The target is the bacterial small ribosomal subunit protein uS2.

Target sequence: MSYFQLEDMLRAGVHFGHLARRWSPKMKPYIFMEKNGVHIIDLQKTLVLADNALNALDAIAQTGREIMFVGTKKQAKNIIAAEAERAGMPYVCERWLGGMLTNFSTIRQSIRRMNAIDRMETDGTYDMITKKERLMLGREREKLMRILGGIATMTRIPAALFIVDIKKEHIAIKEARSLGIPIFAMVDTNCDPDLVDYVIPANDDAIRSIQLMVKAVADTIVNARALKVEQEVLAKMDEADGSEAEPEDPAAPESAE

Starting binder: MDRDDELMEELVELFFEELEEFREKNGDGDPSIDDLLDDPDWEEYIDRILEELRERLERRRRR

Co-folded model of the target and the binder:
Amino acid sequence: MSYFQLEDMLRAGVHFGHLARRWSPKMKPYIFMEKNGVHIIDLQKTLVLADNALNALDAIAQTGREIMFVGTKKQAKNIIAAEAERAGMPYVCERWLGGMLTNFSTIRQSIRRMNAIDRMETDGTYDMITKKERLMLGREREKLMRILGGIATMTRIPAALFIVDIKKEHIAIKEARSLGIPIFAMVDTNCDPDLVDYVIPANDDAIRSIQLMVKAVADTIVNARALKVEQEVLAKMDEADGSEAEPEDPAAPESAE
Amino acid sequence: MDRDDELMEELVELFFEELEEFREKNGDGDPSIDDLLDDPDWEEYIDRILEELRERLERRRRR
């Protein structure tokens, strides 16, 4: 499936990499040219690689497994949170804590603590503690929600990560690789593409570039899940029709005799 | 493929022409590519670039 037109990427500035002196030589196959000290990303390759990546994410999403969005840089934080929430997927946008994947059982304890504080507001416990204690619990809950809110409903390790800026998110990459989790990422010219499984060569600093790619990933997931639900509804309709038809036919003629 | 490479070279050339005009207009600080991309008028800049590109592409079709 073709997810992008060249013009979409041009308007978003997807092709503008980093200063040439900051480049990773491993990005050479994805660089079209250097002009005025800046590497220009080959968007014909980005189009092909993005289609490949989104087709793979579509297949994963159709299984019903989760895809985690990761992007903590300033330009990405709000985009990651908004698009992952729209897609119903877990995300990390404030800060990656070491062990979020590799020590997930400990992270789940912190999520359970956050949920316990929330229950105190509705079960009457807040009326039984001091104002000072309520303020302290509120501060703790706010901190936990800011960091862990995006994974609060995640009960198992995701099937894949989608990452903005693999250099900044190097800890998340290390953890995903140690667990064998497929990594999909926007990879700028200053990054090592060998660290990820699905490279999308792209500007990872420009808000328009990040929005274009993250929105496309979220759209892909939303569409894949809508298709899965439709298929489940159709399967239930076929099962119900078959059951009603079979019992009525044999019973009715025999009873009349 | 050679046609697509020529298109990209023209686009890059046009973009850096627009960047130089942007720098002349905003004289201090030597604005970067990121400054141009973040400028509120970026849609106007990119529209001009793409329109000029279409004109150059039409001229090359006569060859």

All structures and mutation effects here are computed predictions, not measurements.

## Round 1: positions 8 and 34

Here's the takeaway for M8→Y/D34→N: predicted binding improves. In the binder's first helix, M8 touches target L10 and F32. Tyrosine keeps F32, reaches H15, I40 and L43, and hydrogen-bonds to the backbone of I41. In the second helix, N34 removes a negative charge beside target D205. Either could help, and the pair becomes the template, the design on which later mutations are made.

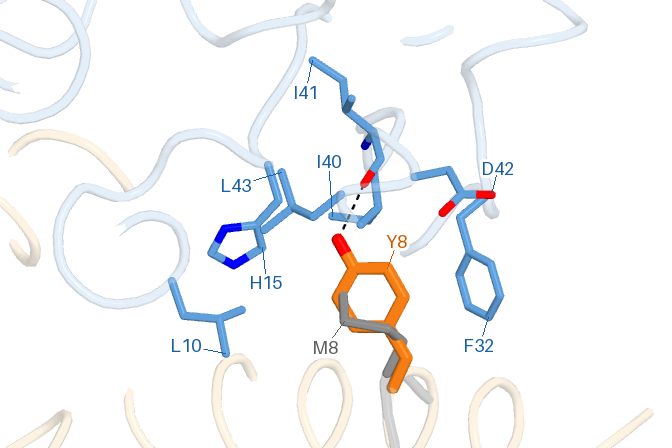
M8→Y near target H15, F32 and I41, with the old side chain gray, the new one orange and target residues blue. Each close-up shows one of several predicted models, with close polar atoms joined by dashes; a bond that most other predictions lack is treated as absent in the text.

## Round 2: positions 8 and 43

Relative to the template, Y8→F/E43→F makes the modelled interaction neither stronger nor weaker. Without its hydroxyl, residue 8 loses the bond to target I41, along with contact with H15 and I40. In the third helix, F43 rests against target R11 and R208, where glutamate made salt bridges. Losses and gains may cancel, and the template stays.

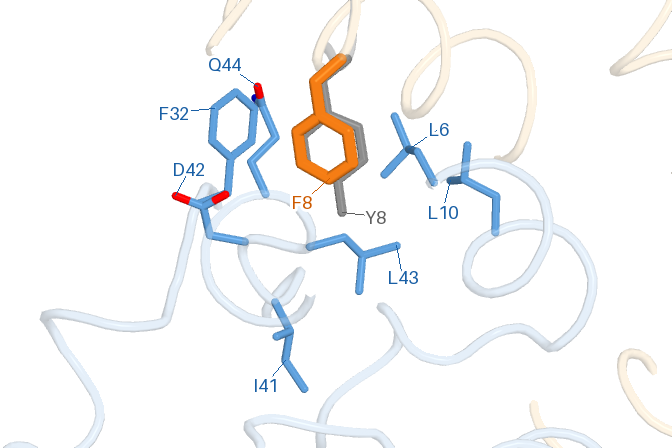
Y8→F among target L6, F32, I41 and L43.

## Round 3: positions 33 and 46

Under I33→V/I46→Y, predicted affinity moves upward. The smaller V33 keeps target F16 but lets go of V38. Where I46 reached only target R11, tyrosine also covers L10 and E7, and hydrogen-bonds to the latter. That wider reach is a plausible source of the gain, and both mutations enter the template.

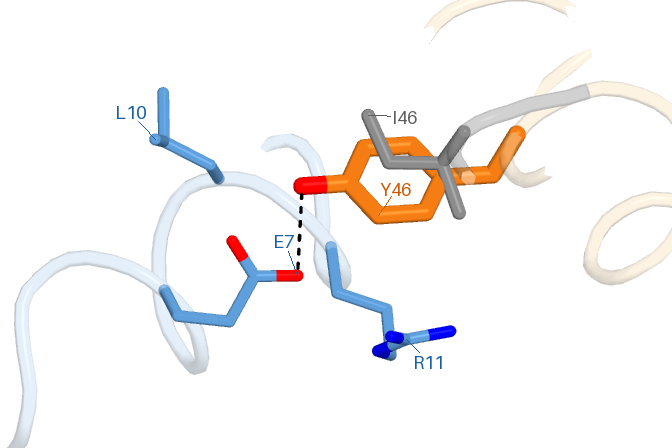
I46→Y beside target E7, L10 and R11.

## Round 4: positions 43 and 54

Here is the call for E43→F/R54→K: predicted binding is sharply down. F43 trades a salt bridge with target R11 for contact with R11 and R208, while K54 pairs with target E7. Nearby, binder W42 loses its hold on the R11 backbone and R208, and Y46 loses its hydrogen bond. Those indirect losses may outweigh the new contacts. Neither mutation is kept.

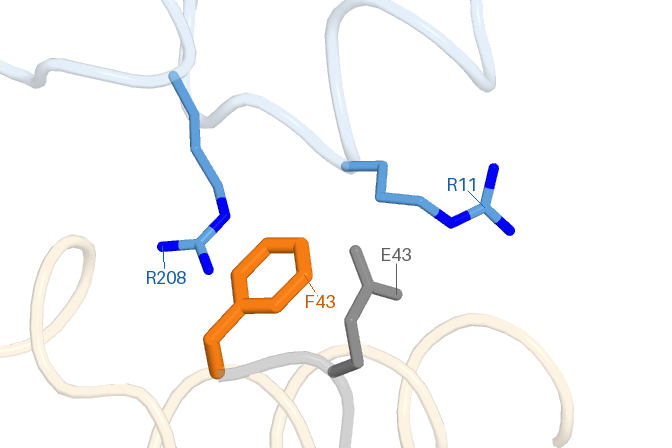
E43→F beside target R11 and R208.

## Round 5: positions 9, 43 and 47

For E9→F/E43→K/D47→N, modelled binding deteriorates badly. F9 keeps target M33 but loses F32, and neither K43 nor N47 engages the target. Replacing two acids near target R11 with a base and an amide probably suits that positive patch poorly. The template is unchanged.

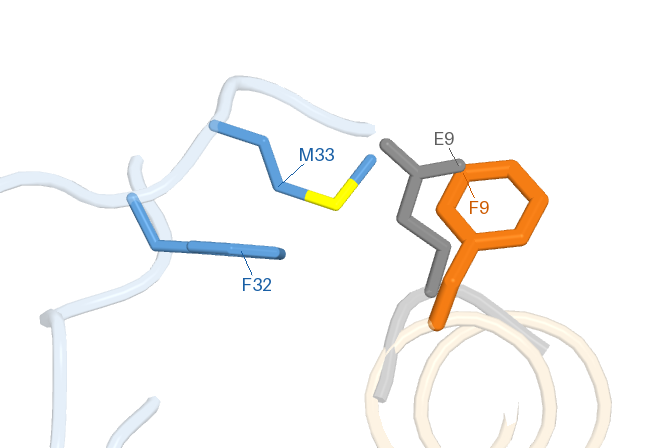
E9→F near target F32 and M33.

## Round 6: positions 16 and 38

Relative to the template, F16→V/D38→E makes the predicted interaction much weaker. The binder's F16 spans target F16, K35, N36 and V38, whereas valine reaches only K35. The longer E38 loses aspartate's hydrogen bond to the target's I207 backbone. Both original side chains seem better sized for their sites, and both stay.

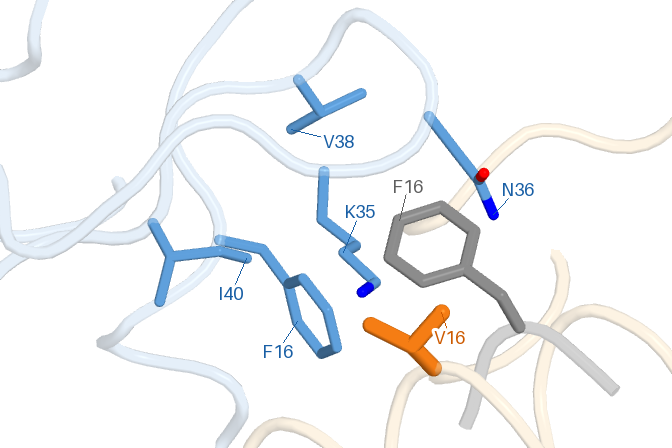
Binder F16→V facing target F16, K35, N36 and V38.

## Round 7: positions 12, 43 and 46

Under V12→I/E43→Q/Y46→F, computed affinity moves downward. I12 adds target M33 to valine's contacts with K35 and I40. However, Q43 reduces the salt bridge with target R11 to a hydrogen bond, and F46 cannot hydrogen-bond to target E7. The extra bulk apparently fails to repay these polar losses, and the set is dropped.

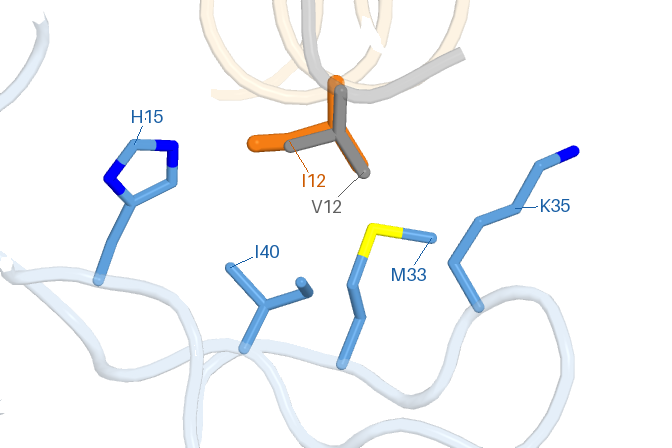
V12→I near target M33, K35 and I40.

## Round 8: positions 10, 43 and 53

The call for E10→L/E43→F/L53→A is that predicted binding is up. Binder positions 10 and 53 make no lasting target contact before or after. F43 again gives up the salt bridge to lie against target R11 and R208, and aromatic rings can pair well with arginine. Yet this mutation also appeared in flat and much poorer designs, so the contacts alone don't explain the gain. All three join the template.

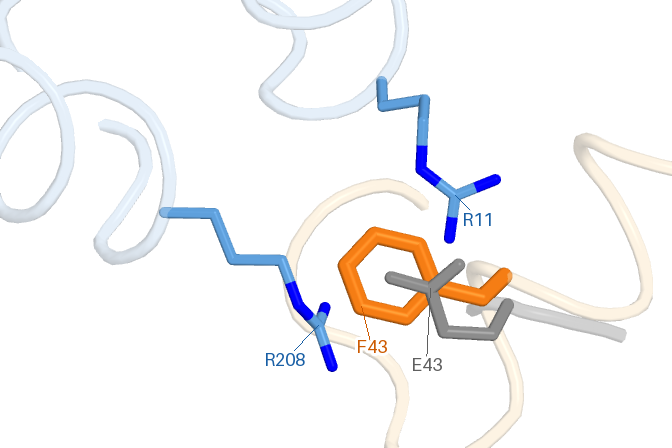
E43→F with target R11 and R208.

## Round 9: positions 4 and 38

Here's the takeaway for D4→E/D38→R: predicted binding holds steady. Binder residue 4 stays clear of the target. R38 abandons target A206 and the I207 backbone bond for a salt bridge with D205, and the binder shifts its position. It looks like an even trade, so the template stands.

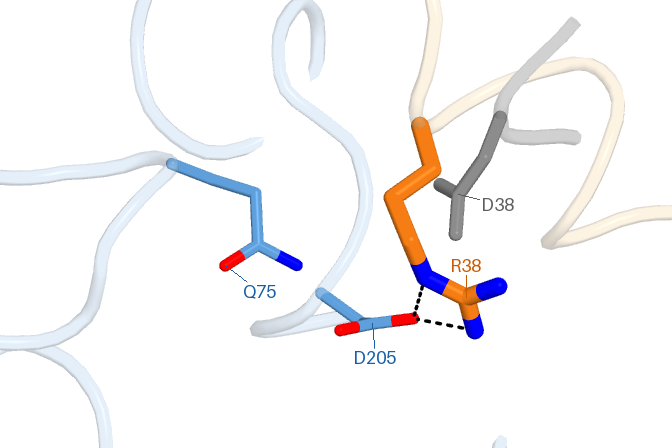
D38→R near target Q75 and D205, with the old binder overlaid on the new pose.

## Round 10: positions 3 and 37

Against the template, R3→Y/L37→M makes the modelled interaction far weaker. Near the binder's N-terminus, Y3 loses arginine's salt bridge with target D42 and its contact with F32. In the second helix, M37 keeps target G13, F16 and the backbone bond to R208 but loses A206. The missing charge or the altered shape could be responsible, and neither mutation is kept.

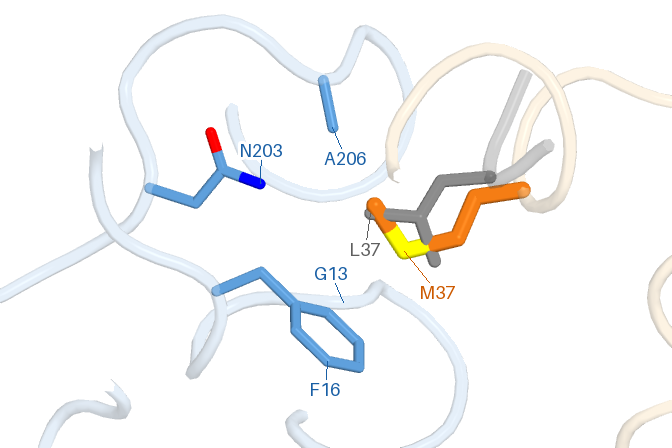
L37→M among target G13, F16, N203 and A206.

## Round 11: positions 8 and 38

With Y8→F/D38→R, predicted affinity falls. F8 retains all of tyrosine's neighbors but lacks the hydrogen bond to target I41. R38 gives up target A206 and I207 and only grazes R208, with no salt bridge in return. Losing backbone bonds at both sites may be too costly, so Y8 and D38 remain.

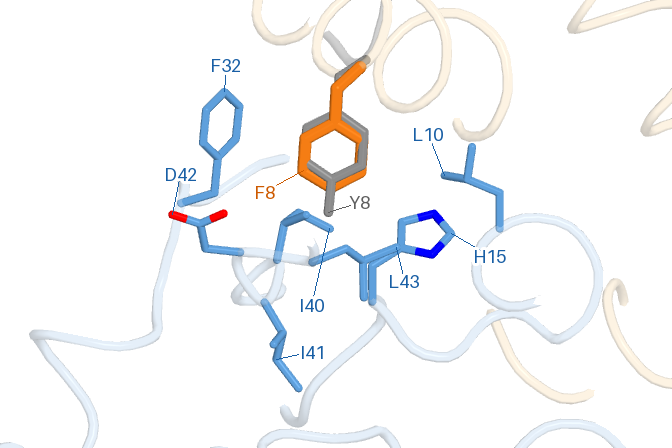
Y8→F among target L10, H15, F32, I40, I41 and L43.

## Round 12: positions 11 and 13

Here is the call for L11→A/E13→K: computed binding is steeply down. Alanine is too short to keep leucine's contact with target L10. Binder E13 only brushes target K35, and K13 loses even that while bringing a like charge to the area. Both lost hydrophobic contact and repulsion are plausible causes. The template is retained.

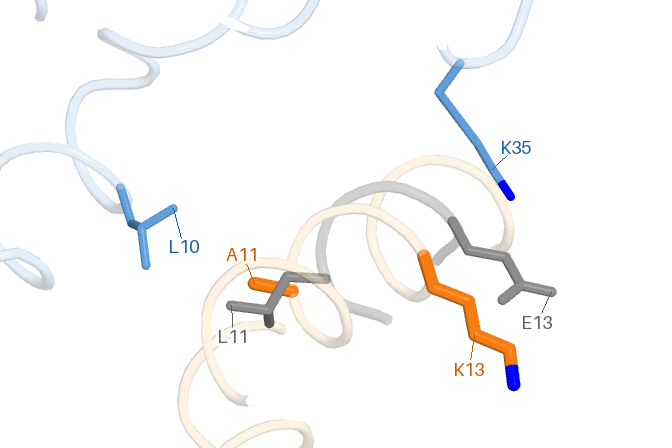
L11→A/E13→K near target L10 and K35.

## Round 13: positions 9, 13 and 46

For E9→Y/E13→A/Y46→I, predicted binding deteriorates greatly. Y9 touches target F32 as glutamate did, and A13 drops the faint contact with target K35. I46 keeps target R11 but no longer covers L10. This fits round 3 in favoring tyrosine at 46, though the two lost acids may also matter. Nothing carries forward.

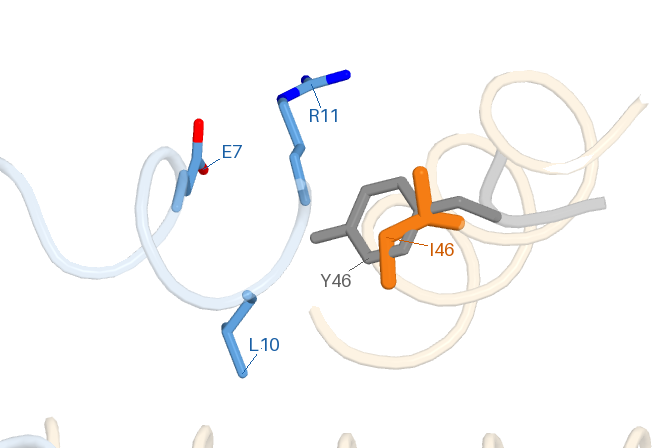
Y46→I beside target E7, L10 and R11.

## Round 14: positions 19 and 26

Relative to the template, L19→F/N26→E leaves the predicted interaction about as strong as before. Neither of these first-helix positions engages the target in either design, which likely explains the tolerance. Binder D38 gains a hydrogen bond to the target's R208 backbone without evident benefit, and the template stays.

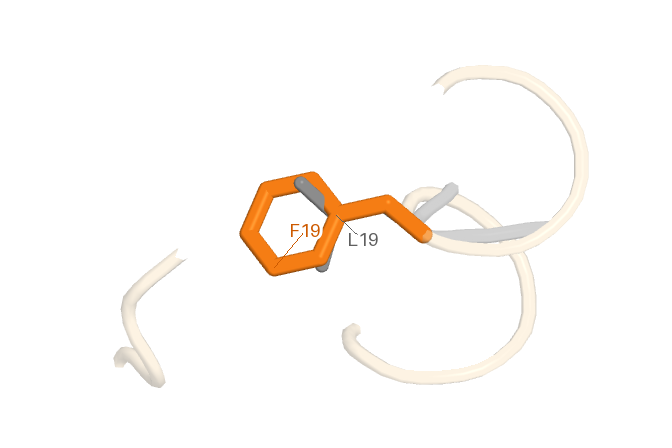
L19→F, with no target residue close enough to draw.

## Round 15: positions 38 and 54

Under D38→R/R54→K, modelled affinity does not move appreciably. R38 again swaps target A206 and I207 for a salt bridge with D205 as the binder shifts. K54 pairs with target E7, where arginine had no stable partner. Lost contacts, including binder Y8 with target L10, may offset these charge pairs. Neither mutation is adopted.

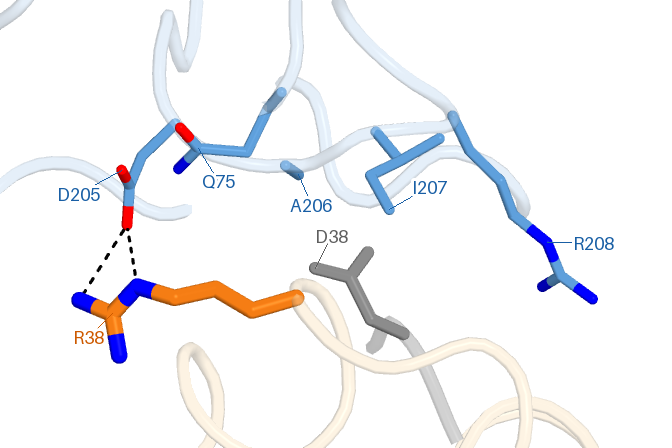
D38→R near target D205, A206, I207 and R208.

## Round 16: positions 38 and 60

The call for D38→R/R60→I is that predicted binding is flat. Binder position 60 is out of contact with either side chain. R38 trades the target's I207 backbone for D205, again in a shifted pose, which suggests an alternative arrangement with no net advantage. The template stays.

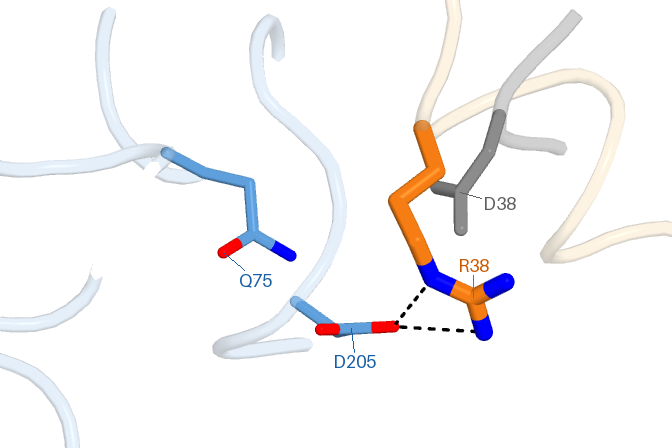
D38→R near target Q75 and D205, with the old binder superimposed on the new pose.

## What the predictions favor

The best design is the round 8 template, carrying M8→Y/E10→L/I33→V/D34→N/E43→F/I46→Y/L53→A. It is predicted to bind far better than the start, with a confidently modelled interface.

Final binder: MDRDDELYELLVELFFEELEEFREKNGDGDPSVNDLLDDPDWFEYYDRILEEARERLERRRRR

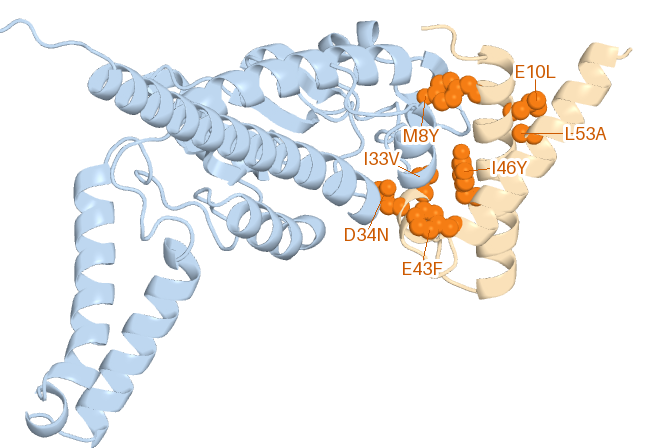
The final complex, with the target pale blue, the binder pale orange and the changed side chains as orange spheres.

Since mutations came in groups, individual preferences are inferences. On the binder's first helix, the predictions favor Y8, whose ring sits among target L10, H15, F32, I40 and L43 while its hydroxyl is available to the I41 backbone. Hydrophobic L11, V12, F15 and F16 extend that surface across target L10, F16, K35 and I40. Just before the helix, a positive R3 complements target D42.

On the second helix, they favor a neutral N34 beside target D205, L37 against G13, F16 and A206, and a short D38 bonding to the I207 backbone. Arginine at 38 is tolerated when it reaches D205, but offers no gain. On the third helix, aromatic W42, F43 and Y46 cover the area around target L10, R11 and R208, with an acidic D47 pairing with R11. The benefit of F43 appears to depend on its companions.

The predictions argue against shrinking binder positions 11, 16 or 46, removing tyrosine hydroxyls, losing the charge at position 3, and replacing acids with lysine near target R11 or K35.